Client: A phenylalanine on one strand stands out at this site, on an IMPACT family protein from Peptoniphilus.

The target sequence is MYNSILKNGKAEIEIKKSIFIGRAFFVKSEDEALEILKNIKELERSATHNCHAYIIGEDGLTQRYSDDGEPSGTAGIPMLEVLKKEEMKNVLVIVTRYF

The starting minibinder is EKKKNVIVSVNGVDYPLSVSFDDENFKVKASSEEVFEILSKLLGVEDDDDDLDPEEIKLIKKLLVGVLLPIASSDSSSDDEEVYLDIDKV

Modelled complex:
């Protein structure tokens, strides 16, 4: 059993001096996920970090993440853990941080 | 713009989180004040500290993704529908 998103979405939290922007995309393949990531990194190239995680495939065997320069274990892994807990497949999440 | 109430459960303790929702752009905005209260309760964050440490960053990113995913995966037509978010680690 697995879940996925019905539409792409965007969420925002502002805390202290930081703005965090989260994006979720339905993706059918790793190539699609990487292309979207490239586009978001260009769009938000002024941001300090653009971290990501994705799980692709009904079997969930294609899993990737990146901290994109944040301290190890503070970005990609936590995001991947949420994807796993929600049993999501074919979803790419990207979190952009502005200081 | 619509409001949703999210119940964030951490280690079996529930915390409220107000979320505003823009239907036209599917944009979710969580209350910064309530996020700060969650950080304070769990991590001992002080109000006068401008920097976020790694544990705070980790929790913020979990909350952000955790709010986004349930809302994006549900085509809810109800404005009063509550979202339940459990962010405990496996």
């Amino acid at each position: 059993m697995y879940n996925s998103i019905l539409k792409n979405g965007k969420a925002e939290i502002e805390i202290k001096k930081s703005i965090f922007i989260g994006r979720a995309f339905f993706v059918k393949s790793e190539d699609e996920a990487l292309e979207i990531l490239k586009n978001i990194k260009e769009l938000e190239r002024s941001a300090t970090h653009n971290c990501h995680a994705y799980i692709i495939g009904e079997d969930g065997l294609t899993q990737r993440y990146s901290d994109d320069g944040e301290p190890s274990g503070t970005a990609g892994i936590p995001m991947l853990e949420v994807l796993k807990k929600e049993e999501m497949k074919n979803v790419l999440v990207i979190v952009t941080r502005y200081f | 713009e619509k409001k949703k109430n999210v119940i964030v459960s951490v280690n079996g303790v529930d915390y409220p989180l107000s979320v505003s929702f823009d239907d036209e752009n599917f944009k979710v905005k969580a209350s910064s004040e309530e996020v700060f209260e969650i950080l304070s309760k769990l991590l001992g964050v002080e109000d006068d500290d401008d920097d976020l440490d790694p544990e705070e960053i980790k929790l913020i990113k979990k909350l952000l993704v955790g709010v986004l995913l349930p809302i994006a995966s549900s085509d809810s037509s109800s404005d009063d529908e509550e979202v339940y978010l459990d962010i405990d680690k496996v």

How do they meet?

Consultant: The binder's second helix lies across target F20 and a neighboring helix, while its third strand pairs with target K10 and E12. All structures and outcomes here are computed, with no affinity measurements behind them.

Client: The first trial makes binder substitutions F26→Y and P70→A. F26 touches target K7, G9 and K10; P70 grazes target E86. Is the pair expected to enhance or reduce affinity?

Consultant: Expected to do neither, so the start remains the running best. Y26 keeps the K7 contact and backbone bond to K10, suggesting its hydroxyl adds little. A70 makes no lasting contact.

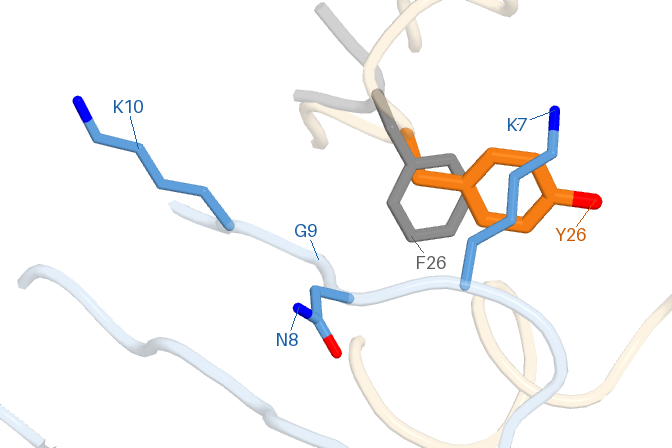
F26→Y beside target K7 to K10, with the old side chain gray, the new one orange and target residues blue. Here and below, any dashes link polar atoms that lie close in one sampled model; the text goes by what most predictions agree on, which may be fewer bonds.

Client: A30 meets target E12 and I13; L64 lies against the target strands around F20. Can A30→I with L64→I be regarded as beneficial?

Consultant: Yes, as predicted, and both enter the running best. Both isoleucines touch I13, and I64 also meets F20. Branched side chains may fit this hydrophobic patch better, though neither earns credit alone.

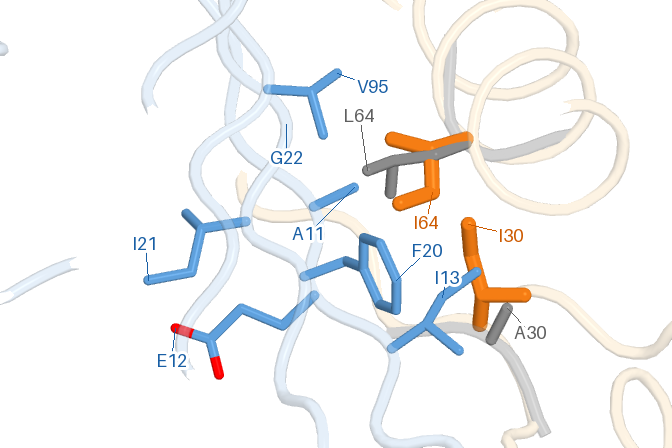
L64→I and A30→I with target residues including I13 and F20.

Client: K27 skims target K10, and V90 target E81. Would K27→E with V90→L loosen the grip?

Consultant: No, the predicted grip holds. E27 stays marginal, and L90 reaches target V82, probably too peripheral a contact to matter.

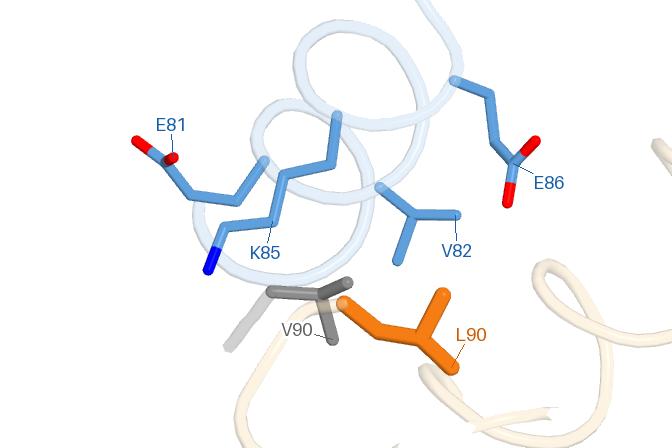
V90→L near target E81, V82, K85 and E86.

Client: V28 contacts target K10 and A11, I57 target T74 and R97, and K58 target P78. Are V28→W, I57→R and K58→W expected to raise or lower affinity?

Consultant: Expected to raise it, and all are carried forward. W28 covers A11 and backbone-bonds to K10 and E12. R57 lies on target F20 and forms a salt bridge to E70, despite R97's positive charge nearby. W58 spans T74 and P78. Broader packing may explain the shared gain.

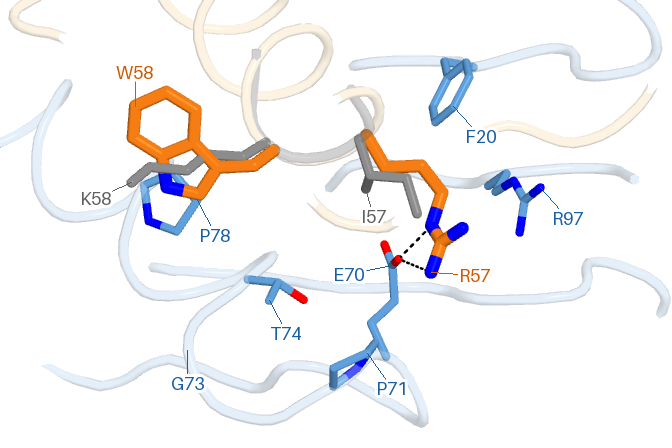
I57→R and K58→W with target F20, E70, T74, P78 and R97.

Client: W28 covers target A11, while V90 has no lasting partner. Do W28→I and V90→L help engagement?

Consultant: No, they are predicted to harm it. I28 retains the same partners and L90 meets target K85, but binder K27 loses its salt bridge to target E12. Since V90→L was in a neutral pair earlier, I suspect the lost tryptophan.

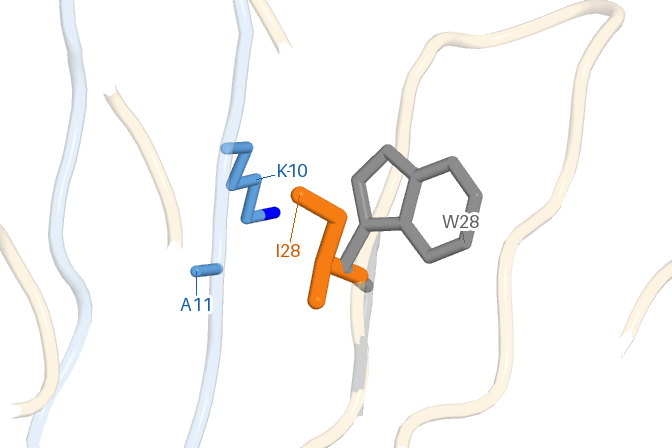
W28→I beside target K10 and A11.

Client: S32 hydrogen-bonds to target E14's backbone; R57 touches target F20, E70 and R97. Would S32→G with R57→L lose grip?

Consultant: No, the modelled grip is unchanged. G32 gives up the hydrogen bond, and L57 rests on F20 and P71 without a salt bridge. Hydrophobic contact may be enough here.

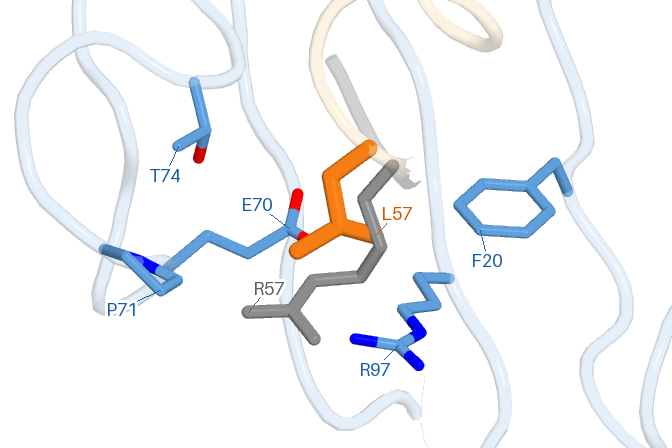
R57→L among target F20, E70, P71, T74 and R97.

Client: E46's backbone bonds to target K16, and R57 sits on target F20 and E70. Which way should E46→D with R57→W move affinity?

Consultant: Down, by prediction. D46 only brushes K16, and W57 meets target P71, T74 and R97. It misses F20, which arginine and leucine both reach, and that may be the cost.

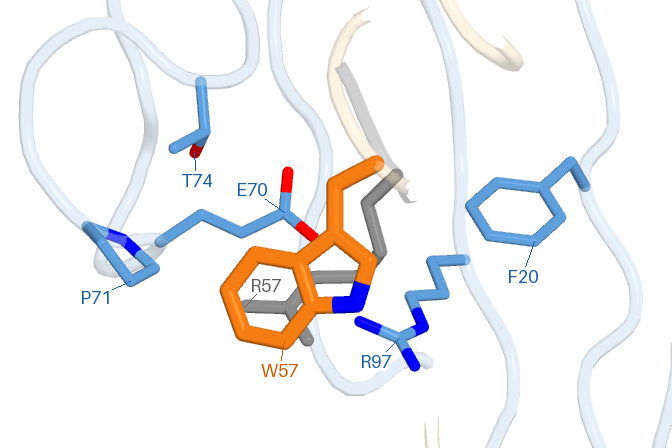
R57→W among target F20, E70, P71, T74 and R97.

Client: D23 has no lasting partner, W28 covers target A11, and A72 meets target I5, L6 and K7. Are D23→I, W28→I and A72→T beneficial?

Consultant: No, the prediction is detrimental. I23 stays unengaged, while I28 and T72 keep the old partners. The contacts don't explain it, but W28→I again accompanies a decline.

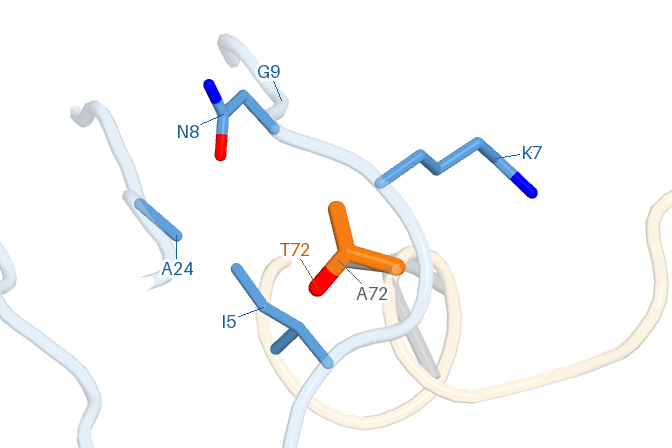
A72→T near target I5, K7 and A24.

Client: R57 touches target F20 and E70, K62 target P78, E81 and V82, and A72 target I5 to K7. Would R57→L, K62→R and A72→T weaken the hold?

Consultant: No, the computed hold is similar. L57 keeps F20, and T72 keeps its backbone bonds. R62 loses the salt bridge to E81 but still covers P78 and V82. Preserved packing probably accounts for the tolerance.

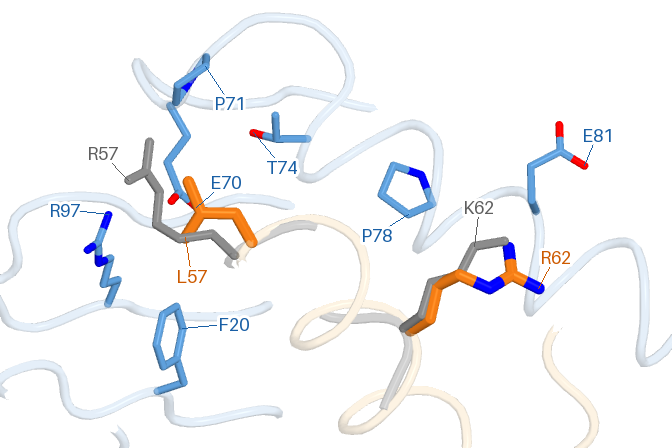
R57→L and K62→R with target F20, E70, P78 and E81.

Client: E1 has no steady contact, W28 covers target A11, and K62 pairs with target E81. Are E1→M, W28→I and K62→Y expected to enhance or reduce affinity?

Consultant: Expected to reduce it sharply, with no reliable binding arrangement to inspect. Tyrosine lacks the charge to pair with E81, which might compound the loss of W28.

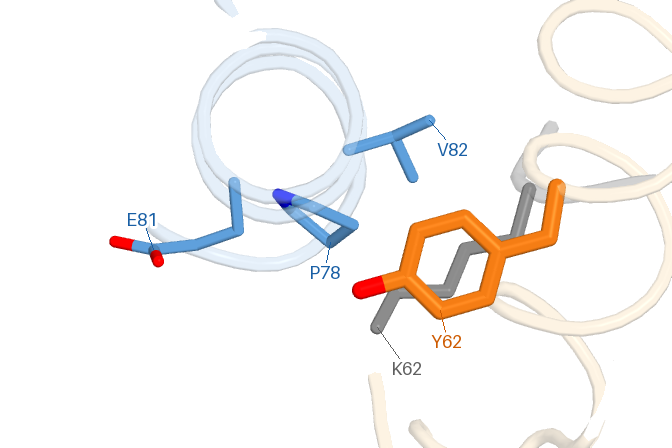
K62→Y beside target P78, E81 and V82.

Client: L52 lies on target K16 and F20, and R57 on target F20, E70 and R97. Do L52→Y and R57→K benefit engagement?

Consultant: No, they hurt it in the prediction. Y52 adds packing and a hydrogen bond at target I15, though binder D50 slips off target K17. K57 keeps the E70 salt bridge but leaves F20. Either substitution could be responsible, but charge alone seems insufficient.

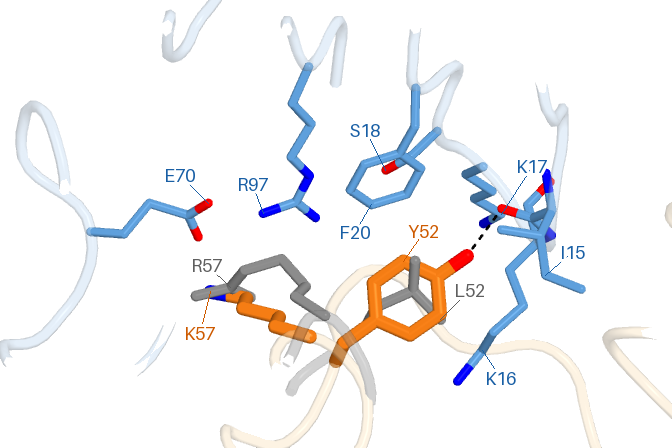
L52→Y and R57→K with target I15, K16, F20, E70 and R97.

Client: S32 bonds to target E14, and A72 meets target I5 to K7. Would S32→D with A72→V loosen the grip?

Consultant: No, the predicted grip stays level. D32 loses the bond, while V72 packs against I5 and K7 and keeps the backbone pairing, which likely matters more than its side chain.

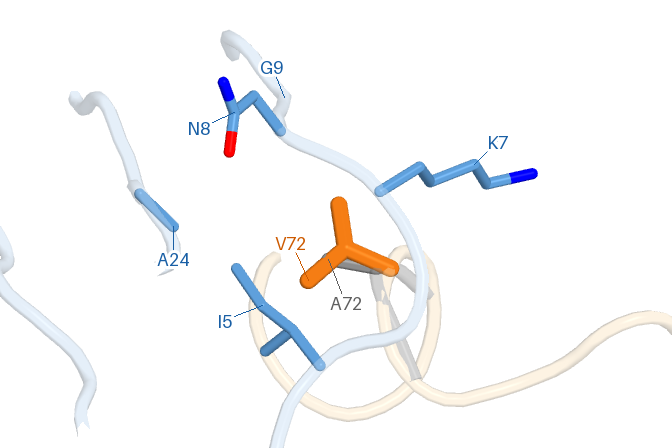
A72→V near target I5, K7 and A24.

Client: V45 grazes target K16, K62 pairs with target E81, and V65 contacts target M79, V82 and V93. What is expected of affinity with V45→I, K62→E and V65→A?

Consultant: A large predicted drop, leaving the binder's placement uncertain. E62 would face E81 with like charge, and A65 would underfill a hydrophobic patch; either is a plausible cause.

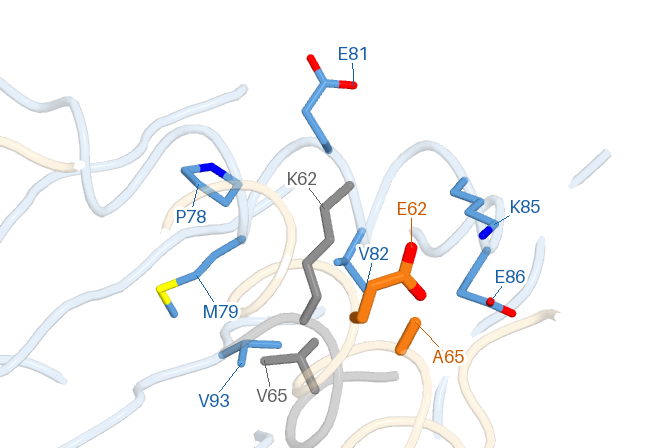
K62→E and V65→A with target M79, E81, V82 and V93.

Client: V45 and E46 sit by target K16; L68 lies on target G9, K10 and G22 to A24. Can V45→L, E46→M and L68→E be considered beneficial?

Consultant: No, they are predicted to be severely detrimental, and no dependable complex emerges. Burying a carboxylate where leucine covers the sheet is the likeliest reason, although the loop substitutions may contribute.

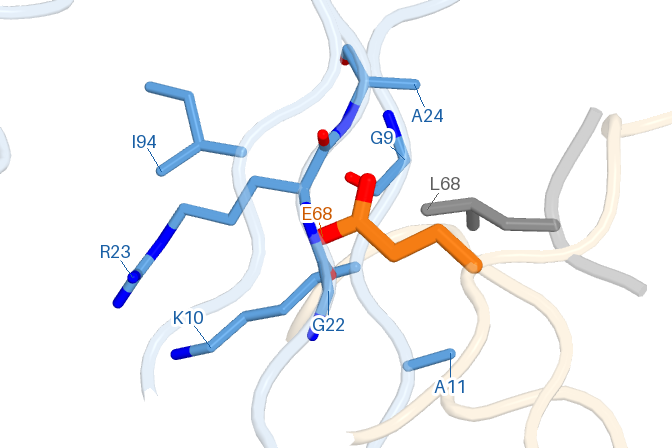
L68→E, laid onto the earlier design's pose, near target G9, K10, G22, R23 and A24.

Client: K62 touches target P78, E81 and V82, while V90 is unengaged. Would K62→R with V90→L lose grip?

Consultant: No, the computed grip barely moves. R62 keeps the E81 salt bridge and L90 reaches V82. Arginine apparently serves as well as lysine.

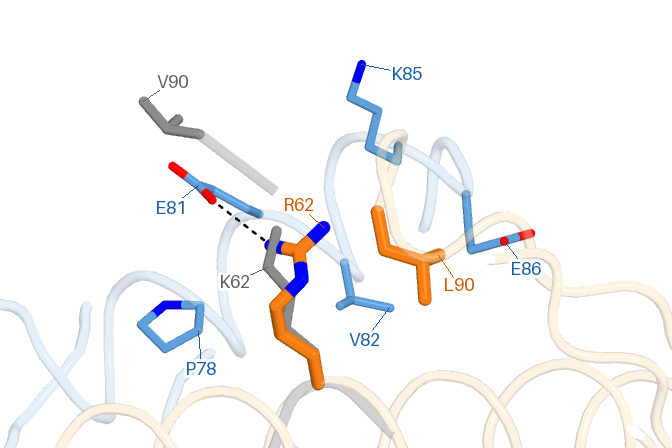
K62→R and V90→L with target P78, E81, V82 and K85.

Client: F26 now only skims target K10, and S32 bonds to target E14. Are F26→M and S32→G expected to enhance or reduce affinity?

Consultant: Expected to do neither. M26 and G32 make only glancing contacts, suggesting both positions are peripheral.

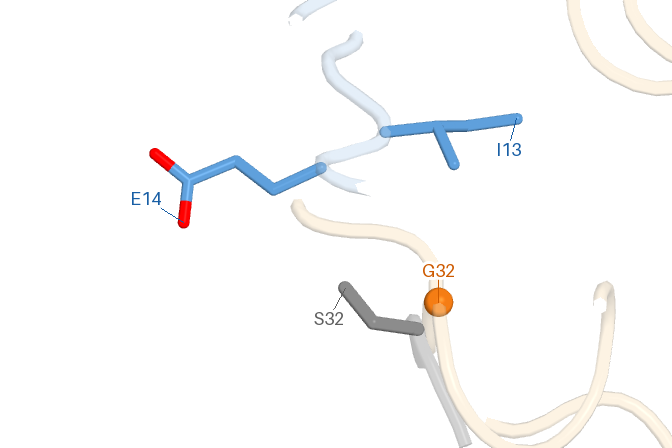
S32→G beside target I13 and E14.

Client: Which design is best overall?

Consultant: The one from the fourth trial, carrying V28→W, A30→I, I57→R, K58→W and L64→I. Its predicted binding is far better than the start's, and its modelled interface is confident.

Its sequence is EKKKNVIVSVNGVDYPLSVSFDDENFKWKISSEEVFEILSKLLGVEDDDDDLDPEERWLIKKLIVGVLLPIASSDSSSDDEEVYLDIDKV

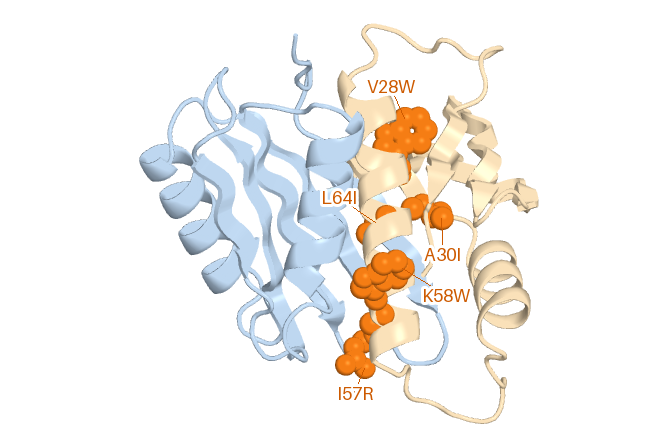
The whole final complex, target pale blue and binder pale orange, with side chains that differ from the start as orange spheres.

Client: What does this target want from a binder?

Consultant: The predictions favor a hydrophobic core: binder I30 and I64 against target I13, V65 against M79 and V82, and L68 over G9 and G22. They favor tryptophan at binder 28, on the strand paired with target K10 and E12, and at 58, over P78. Position 57 does best with arginine or leucine reaching target F20, and 62 with lysine or arginine near target E81. Binder positions 26, 32, 72 and 90 look tolerant.

They disfavor isoleucine at 28, tryptophan or lysine at 57, tyrosine or glutamate at 62, alanine at 65 and glutamate at 68. These all come in combinations, so each individual verdict is an inference.